# Reshaping a minibinder for a YdhG-like protein

The starting design was a helical minibinder of 90 residues, with no reliably predicted way of sitting on its target, a YdhG-like domain-containing protein from Rhodoluna lacicola. All structures and binding effects here were computed, not measured.

Target sequence: MTVIDDYLKTVSPEQRKLLEEVRQEMRRLLPDAEEAISYGLPCFKVPGGVVGGFAANKNFCSYYPFSGTTLGALKSDLANYSQTLSALHFTNEKPLTKKIIKLLVAHRLKQISEGYGKKRPNRSFTANPQGIYLFGP

Starting binder: DLARAVLRASDRQLRRLAEAVLPLLQRILRESDDADVRARAYDGRAGVGEVLEILDNGIFRPEQREYFAEIFTSAPYRDEVEALARRYAQ

This is the structural model for those sequences.
Amino acid sequence: MTVIDDYLKTVSPEQRKLLEEVRQEMRRLLPDAEEAISYGLPCFKVPGGVVGGFAANKNFCSYYPFSGTTLGALKSDLANYSQTLSALHFTNEKPLTKKIIKLLVAHRLKQISEGYGKKRPNRSFTANPQGIYLFGP
Amino acid sequence: DLARAVLRASDRQLRRLAEAVLPLLQRILRESDDADVRARAYDGRAGVGEVLEILDNGIFRPEQREYFAEIFTSAPYRDEVEALARRYAQ
């Protein structure tokens, strides 16, 4: 039982199922991450920071990449999803796929491994980085 | 104007702004039943969280400040955030 289990008890059954799919995939991708509430959001944390979070809204769920560049870098992969500057929206009609969740997590993990904000991020960083040490076969 | 304040703020001022905005967003989420307001408040809270993560673990770059300025100016609580920014970023 984690703090995210407590959060999920407060959402509708339909959205709980949708968020649980995201949470389970993140657990698979991040077996050593801490499940936490950071800044009021259920999230997955690693030693270098928050990898991603999510929440239910009235008519959709949101994934929060905790990164100012992730949604732009993945623009083509995310073209079919509604988004804001800092959130990717998804519903039962258009859920996040395992592929999309992997891309979101991998991009943020690469930022964290490169010392996000401590050194100049690569301005040509537009490709989906894949961290072999976390997502290898 | 708020965007300019964010762009010119020191890391300390930006942290104070982010920390001051977070309780406002949490109050909006407690009190509002408006789906659009709630969605924007969740987005703002995630953006504030991202600012605080960078400040704890890294150094802002100019393009990142521009992005976060847009987050702060797009929130449903803009007047309150502008008042806070004038106080901390002047």

Each step altered the running best, and its changes were carried forward only if the prediction improved. All changes were in the binder.

## Step 1: Ala39Val

Ala39, in helix 3, had no dependable contacts. Compared with the starting design, the binder carrying Ala39Val showed a loss of predicted affinity. The valine variant could not be placed reliably either, so contacts offered no explanation, and it was dropped.

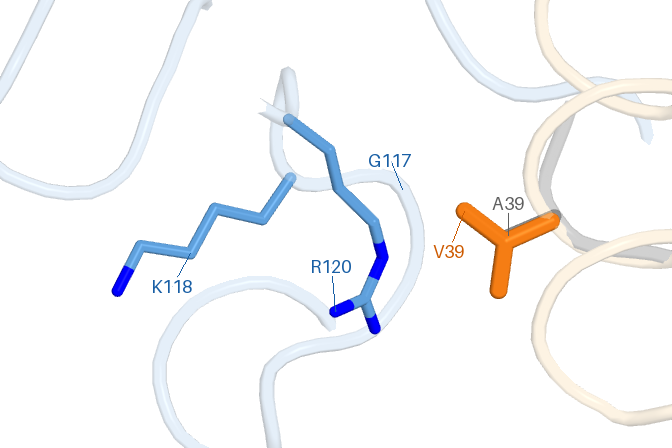
Ala39Val near target Gly117, Lys118 and Arg120, with the old binder overlaid on the new pose, the old side chain gray, the new one orange and target residues blue. Only one of the repeated predictions is pictured each time, with dashes for its possible hydrogen bonds; the text counts only contacts that most of the models share.

## Step 2: Asp43Arg + Ile59Val + Arg61Gln

Asp43 lay in helix 3, and Ile59 and Arg61 in the following loop, all without established partners. In the model, these changes appeared to leave the binder worse at binding. Its position remained uncertain, as did the cause, and the starting design stayed.

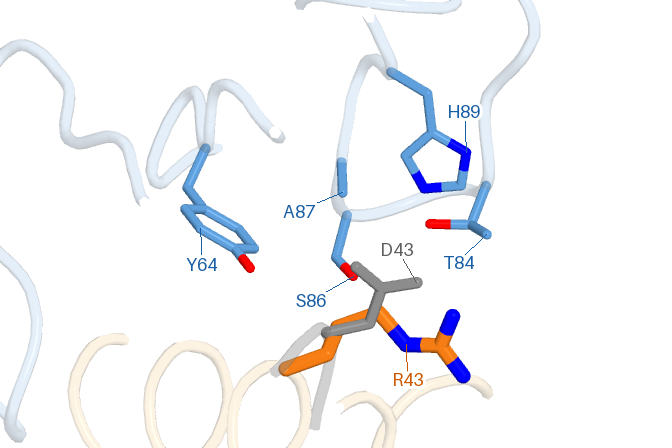
Asp43Arg with target Tyr64, Thr84 and Ser86.

## Step 3: Tyr42Leu + Asn57His + Ile59Arg

Tyr42 and Asn57 in helix 3, like Ile59 in the loop, had no settled contacts. What these changes did was greatly boost predicted binding, giving a new running best.

The binder now had a defined position. His57 rested against target Gly48, Gly49 and Tyr116, while Arg59 brushed that tyrosine and Leu42 grazed the patch around target Leu41 and Tyr64. Glycines leave the backbone accessible, which may suit a flat histidine ring, and a smaller residue at 42 may have let the helix approach. No change could be credited alone.

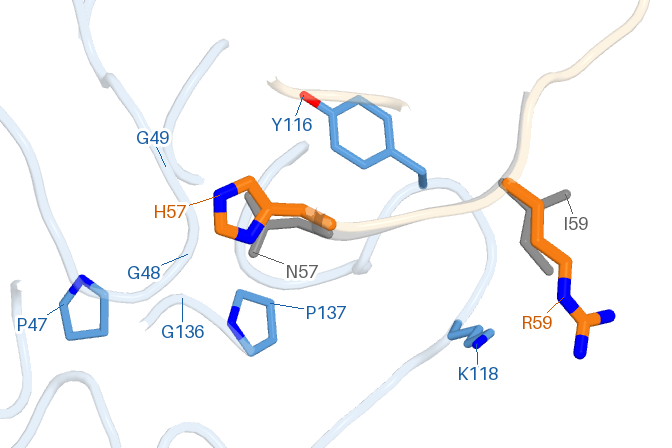
Asn57His and Ile59Arg with target Gly48, Gly49 and Tyr116.

## Step 4: Ile54Val + His57Leu + Glu70Trp

In helix 3, Ile54 leaned on target Tyr116, as did His57 from its place over the glycines. Glu70, in helix 4, skimmed target Leu85. With these changes made, the binder was predicted to bind far worse, and they were discarded.

Val54 had no lasting contact, Leu57 lay against target Tyr116, Gly117 and Lys119, and Trp70 met target Leu85. Binder Ile71 lost that leucine, while binder Arg45 left target Leu41 and switched its backbone hydrogen bond from Gly40 to Tyr39. The new packing probably failed to repay this wider disturbance.

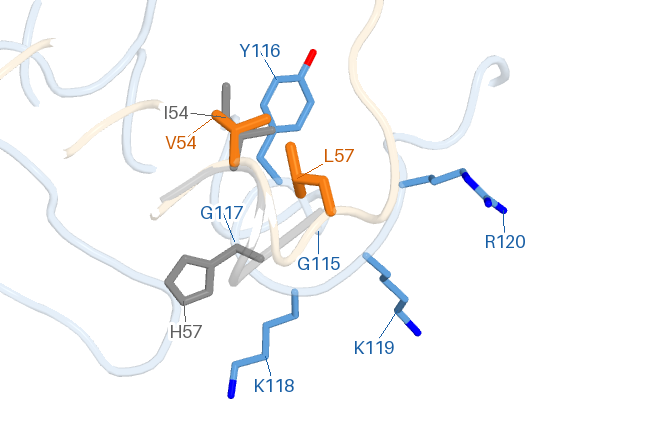
His57Leu and Ile54Val near target Tyr116, Gly117 and Lys119, with the old binder overlaid on the new pose.

## Step 5: Arg45Gln

Arg45, in helix 3, lay against target Gly40 and Leu41 and hydrogen-bonded to the Gly40 backbone. Once Arg45Gln was introduced, the design became a tighter binder in the model, and the new running best.

Gln45 kept only the Leu41 packing, so the gain came despite a lost hydrogen bond. The contacts did not explain it, though a shorter, neutral side chain may cost less to immobilize and withdraw from water.

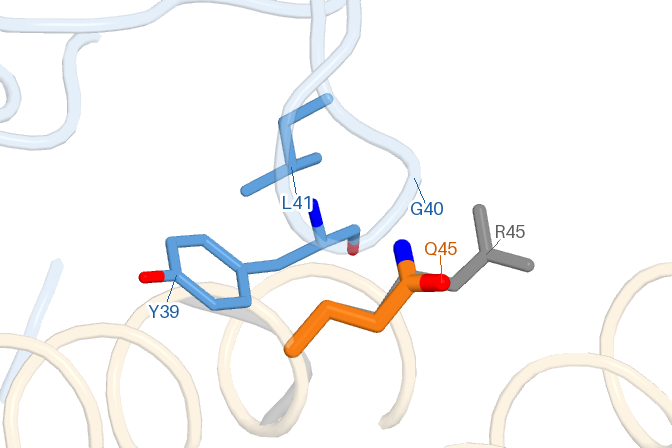
Arg45Gln with target Tyr39, Gly40 and Leu41.

## Step 6: Leu22Val + Arg38Gln + Tyr67Met

Leu22 in helix 2 rested on target Tyr39, and Arg38 in helix 3 grazed target Asn57. Tyr67 in helix 4 covered target Gly68 and Leu85, hydrogen-bonding to the latter's backbone. This variant's predicted affinity was lower than the running best's, so it was set aside.

Val22 and Gln38 kept their predecessors' contacts, but Met67 held only Gly68. Binder Asp43 also lost its backbone hydrogen bond to target Ser86, although binder Gln45 and His57 gained contacts. Losing tyrosine's ring and hydroxyl was a plausible cause, though not an isolated one.

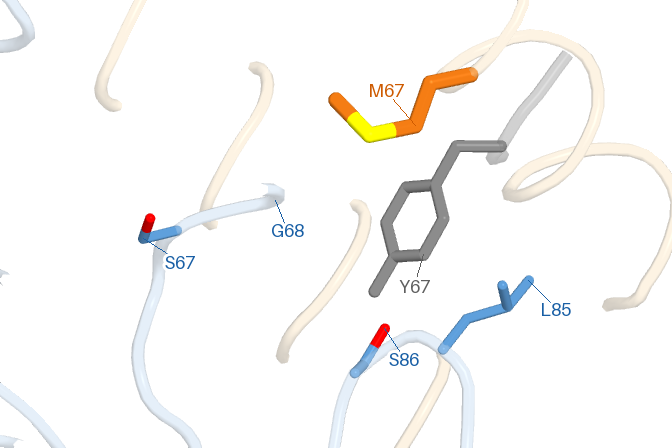
Tyr67Met with target Gly68, Leu85 and Ser86.

## Step 7: Leu42Phe + Glu50Phe + Phe60Trp

Leu42 lightly touched the patch around target Leu41, and loop residue Phe60 had no regular partner. Glu50, in helix 3, packed against target Phe66 and Ser67 and hydrogen-bonded to the backbone of Ser67 and Gly68. Compared with the running best, this binder showed a large loss of predicted affinity and was rejected.

It could no longer be placed with confidence. Phenylalanine cannot replace glutamate's side-chain hydrogen bonds, making Glu50Phe a likely contributor, although returning an aromatic ring to position 42 may also have hurt.

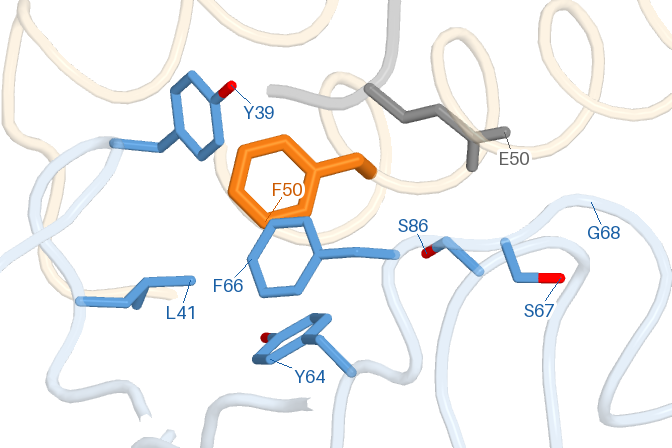
Glu50Phe with target Phe66, Ser67 and Gly68.

## Step 8: His57Leu + Gln64Val + Tyr67Thr

His57 sat on target Gly48, Gln64 in helix 4 brushed target Tyr116, and Tyr67 spanned target Gly68 and Leu85. In the model, the changes appeared to leave the binder worse at binding, and none was kept.

Leu57 and Val64 made no persistent contact, and Thr67 scarcely reached Leu85. Binder Glu50 lost its hydrogen bond to target Gly68. Removing both rings probably cost more than new packing by binder Gln45 and Glu70 returned.

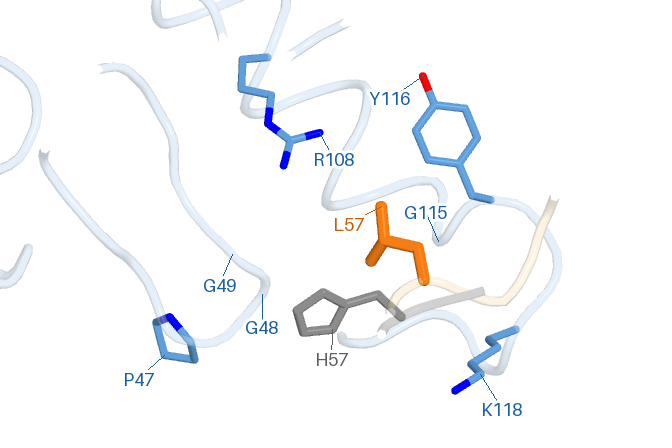
His57Leu with target Pro47, Gly48 and Gly49.

## Step 9: Gln64Arg

Gln64 had only a glancing contact with target Tyr116. What Gln64Arg did, basically, was leave predicted binding as it was, so glutamine stayed. Arg64 grazed target Gly68 and Thr69, and binder Gln45 picked up target Tyr39. The added charge found no salt bridge, perhaps explaining the flat result.

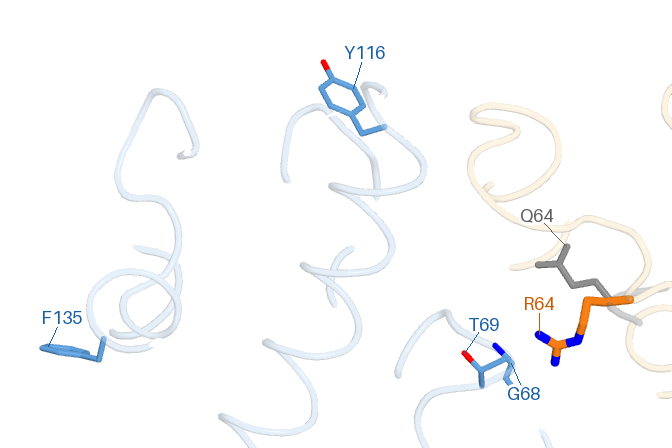
Gln64Arg with target Gly68, Thr69 and Tyr116.

## Step 10: Asp43Ala + Ile54Thr + Gln64Leu

Asp43 hydrogen-bonded to target Thr84 and, through its own backbone, to Ser86. Ile54 pressed on target Tyr116, which Gln64 just reached. With these changes, the binder was expected to bind about equally well, and the running best stood.

Ala43 kept the backbone bond, which needs no particular side chain, but lost Thr84. Thr54 only brushed Tyr116, and Leu64 had no steady partner. Either the lost contacts mattered little, or extra packing by binder Gln45 and His57 compensated.

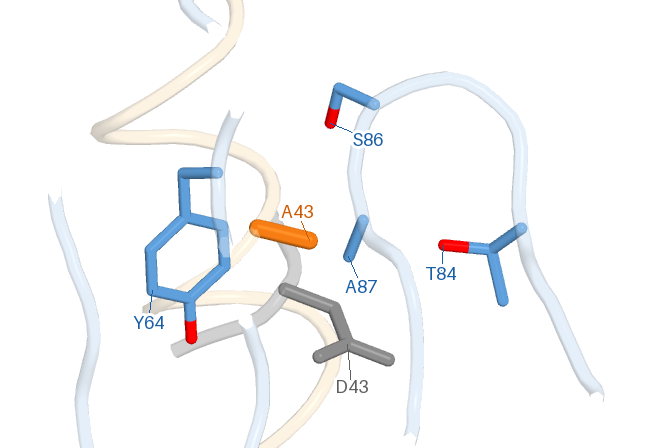
Asp43Ala with target Thr84 and Ser86.

## Step 11: Glu70Gln

Glu70 made faint contact with target Leu85. Once Glu70Gln was introduced, the modelled binder became neither tighter nor weaker, and the change was left behind. Gln70 touched the leucine just as lightly, suggesting that the charge contributed little.

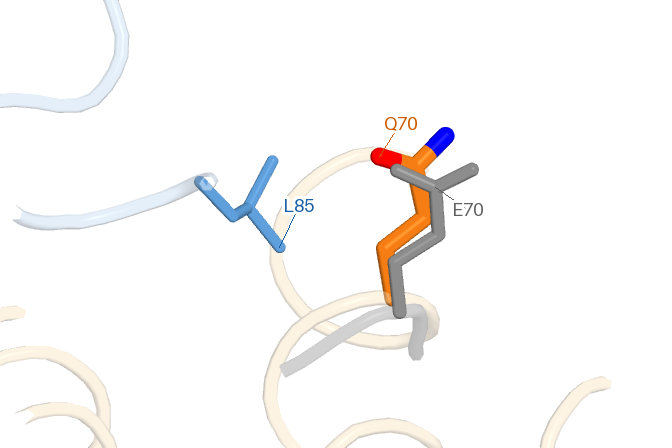
Glu70Gln with target Leu85.

## Step 12: Ala35Asp

Ala35, in helix 3, rested against target Lys58. The variant's predicted affinity was similar to that of the running best, which kept its alanine. Asp35 still packed against the lysine but formed no salt bridge. Nearby opposite charges need not help, possibly because water already satisfies both.

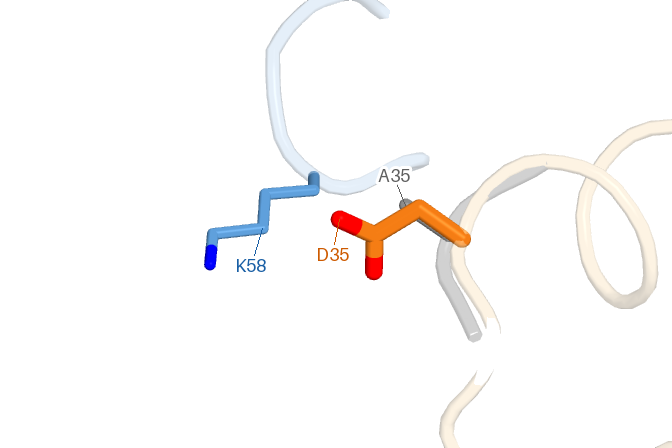
Ala35Asp with target Lys58.

## Step 13: Phe60Tyr

Phe60, in the loop, had no sustained target contact. Compared with the running best, the binder carrying Phe60Tyr showed essentially no change in computed affinity and was not adopted. Tyr60 found no steady partner either, so its hydroxyl seemed to add little, although binder Glu70 settled against target Leu85.

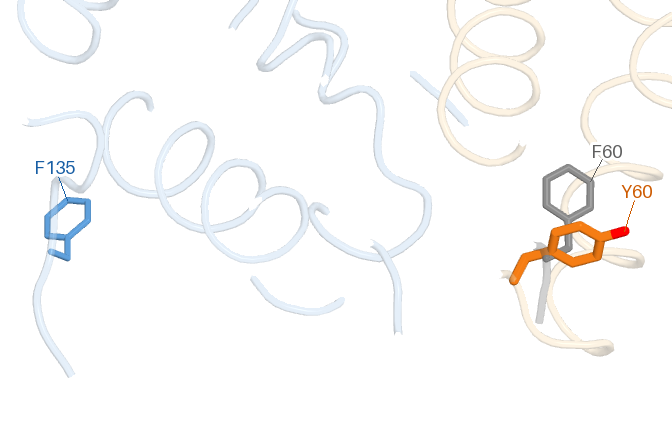
Phe60Tyr with target Phe135.

## Step 14: Pro23Asp + Phe60Tyr + Arg65Asn

Pro23 in helix 2, Phe60 in the loop and Arg65 in helix 4 all lacked steady target contacts. In the model, these changes appeared to leave the binder better at binding, and it became the running best.

The new residues also lacked steady contacts, but the binder shifted. Its His57 gained packing against target Gly49, its Asp43 lost the bond to target Ser86, and its Ile71 left target Leu85. Since Phe60Tyr alone had been neutral, the other changes or the combination presumably mattered. Replacing a helical proline may have adjusted the fold, but the contacts gave no clear answer.

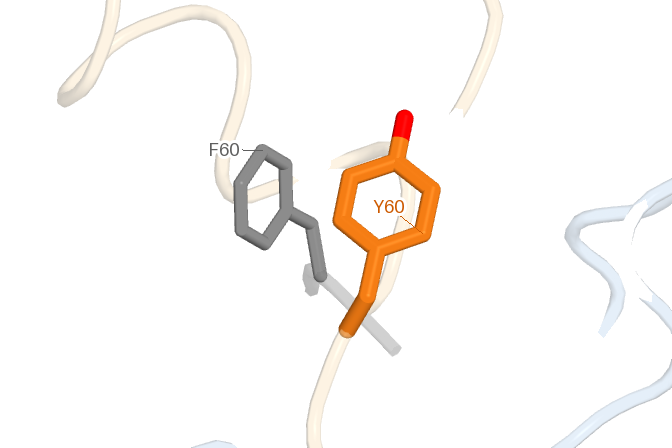
Phe60Tyr, with the old binder overlaid on the new pose and no target residue close enough to draw.

## Step 15: Glu53Asp

Glu53, in helix 3, packed against target Tyr39, Gly49 and Val50, hydrogen-bonded to Tyr39 and the Val50 backbone, and formed a salt bridge with target Arg108. Glu53Asp basically left predicted binding as it was, so glutamate stayed.

Asp53 lost the Val50 packing but retained that backbone bond and the salt bridge, and bonded to Tyr39 through its own backbone. Binder Asp56 also gained a hydrogen bond to that tyrosine. Keeping the carboxylate may have made the shorter reach tolerable.

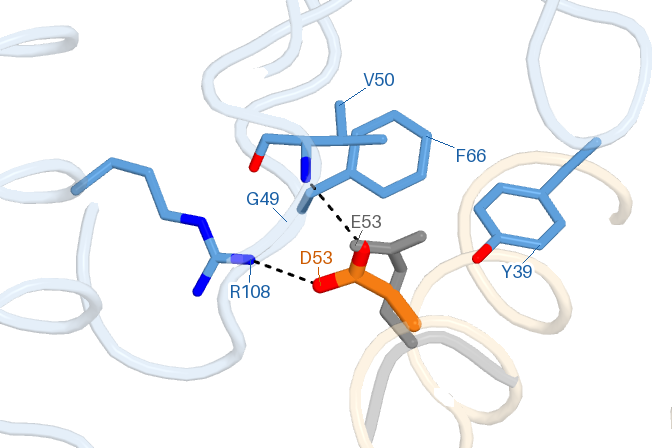
Glu53Asp with target Tyr39, Val50 and Arg108.

## Step 16: Leu7Glu + Gln64Arg + Glu70Gln

Leu7 in helix 1 had no lasting contact, nor by now did Gln64, while Glu70 skimmed target Leu85. With these changes made, the binder was predicted to bind about equally well, and they were not retained.

Glu7 and Arg64 found no steady partners, and Gln70 still skimmed the leucine. The binder shifted and its Tyr67 lost packing against Leu85, suggesting that this particular contact was dispensable.

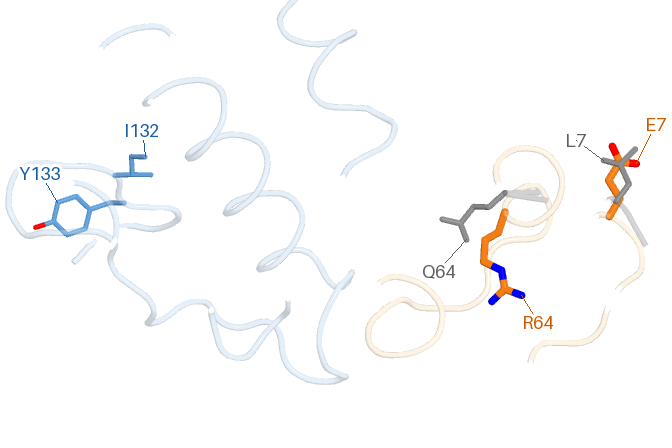
Gln64Arg and Leu7Glu with target Ile132 and Tyr133.

## Step 17: Ala46Leu + Pro62Glu + Glu63Met

Ala46, in helix 3, sat against target Tyr64, while Pro62 and Glu63 in helix 4 had no regular partners. Once these changes were introduced, the design became a far weaker binder in the model and was discarded.

No reliable placement remained. Leucine may have been too bulky where alanine had fitted, though the changes at the start of helix 4 could also have contributed.

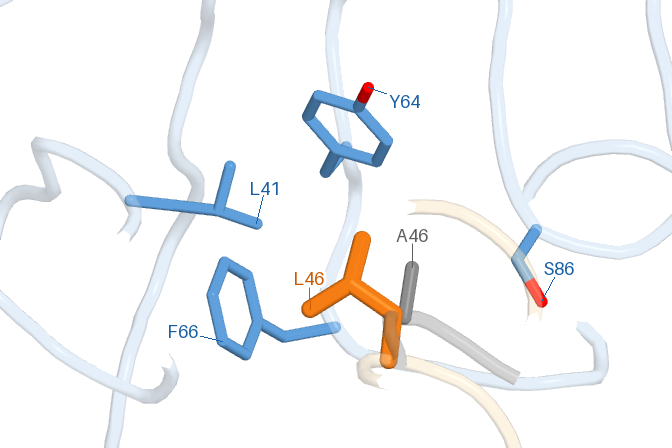
Ala46Leu with target Leu41, Tyr64 and Phe66.

## The resulting design

The overall best came from step 14. It carried Pro23Asp + Tyr42Leu + Arg45Gln + Asn57His + Ile59Arg + Phe60Tyr + Arg65Asn, with a confidently modelled interface and far better predicted binding than the start.

Final binder: DLARAVLRASDRQLRRLAEAVLDLLQRILRESDDADVRARALDGQAGVGEVLEILDHGRYRPEQNEYFAEIFTSAPYRDEVEALARRYAQ

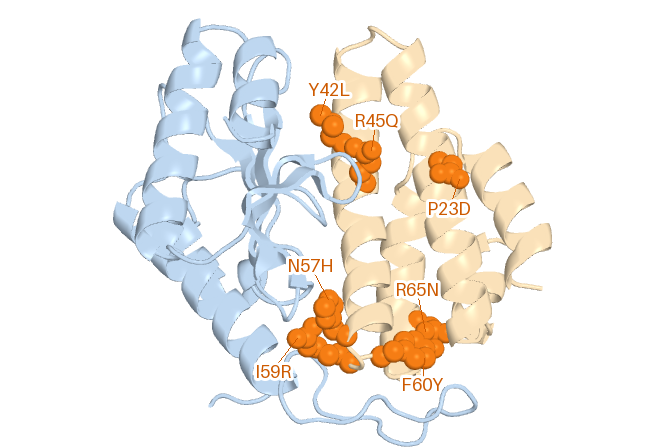
The final complex, with the target pale blue, the binder pale orange and side chains that differ from the start as orange spheres.

## What this target wants

The predictions favored an interface carried by binder helix 3, with acidic side chains meeting exposed backbone. Glu50 bonded to target Gly68, and Glu53 engaged target Val50, Tyr39 and Arg108, with aspartate serving about equally at 53. Neutral Gln45 was preferred to arginine beside target Leu41, the only gain traced to a single change, and small Ala46 fitted against target Tyr64.

Around this core, the favored design put rings against glycines: His57 on target Gly48 and Gly49, and Tyr67 on target Gly68 and nearby Leu85. Hydrophobic Leu22 and Leu52 met target Tyr39. Arg59 bonded to the target's Gly48 backbone, despite lying near the like charge of target Arg108.

The predictions argued against bulk at binder positions 42 and 46, a hydrophobic ring at 50, and losing the rings at 57 and 67, though each warning came from grouped changes. Altering charge at peripheral positions 35, 64 and 70 offered no predicted benefit.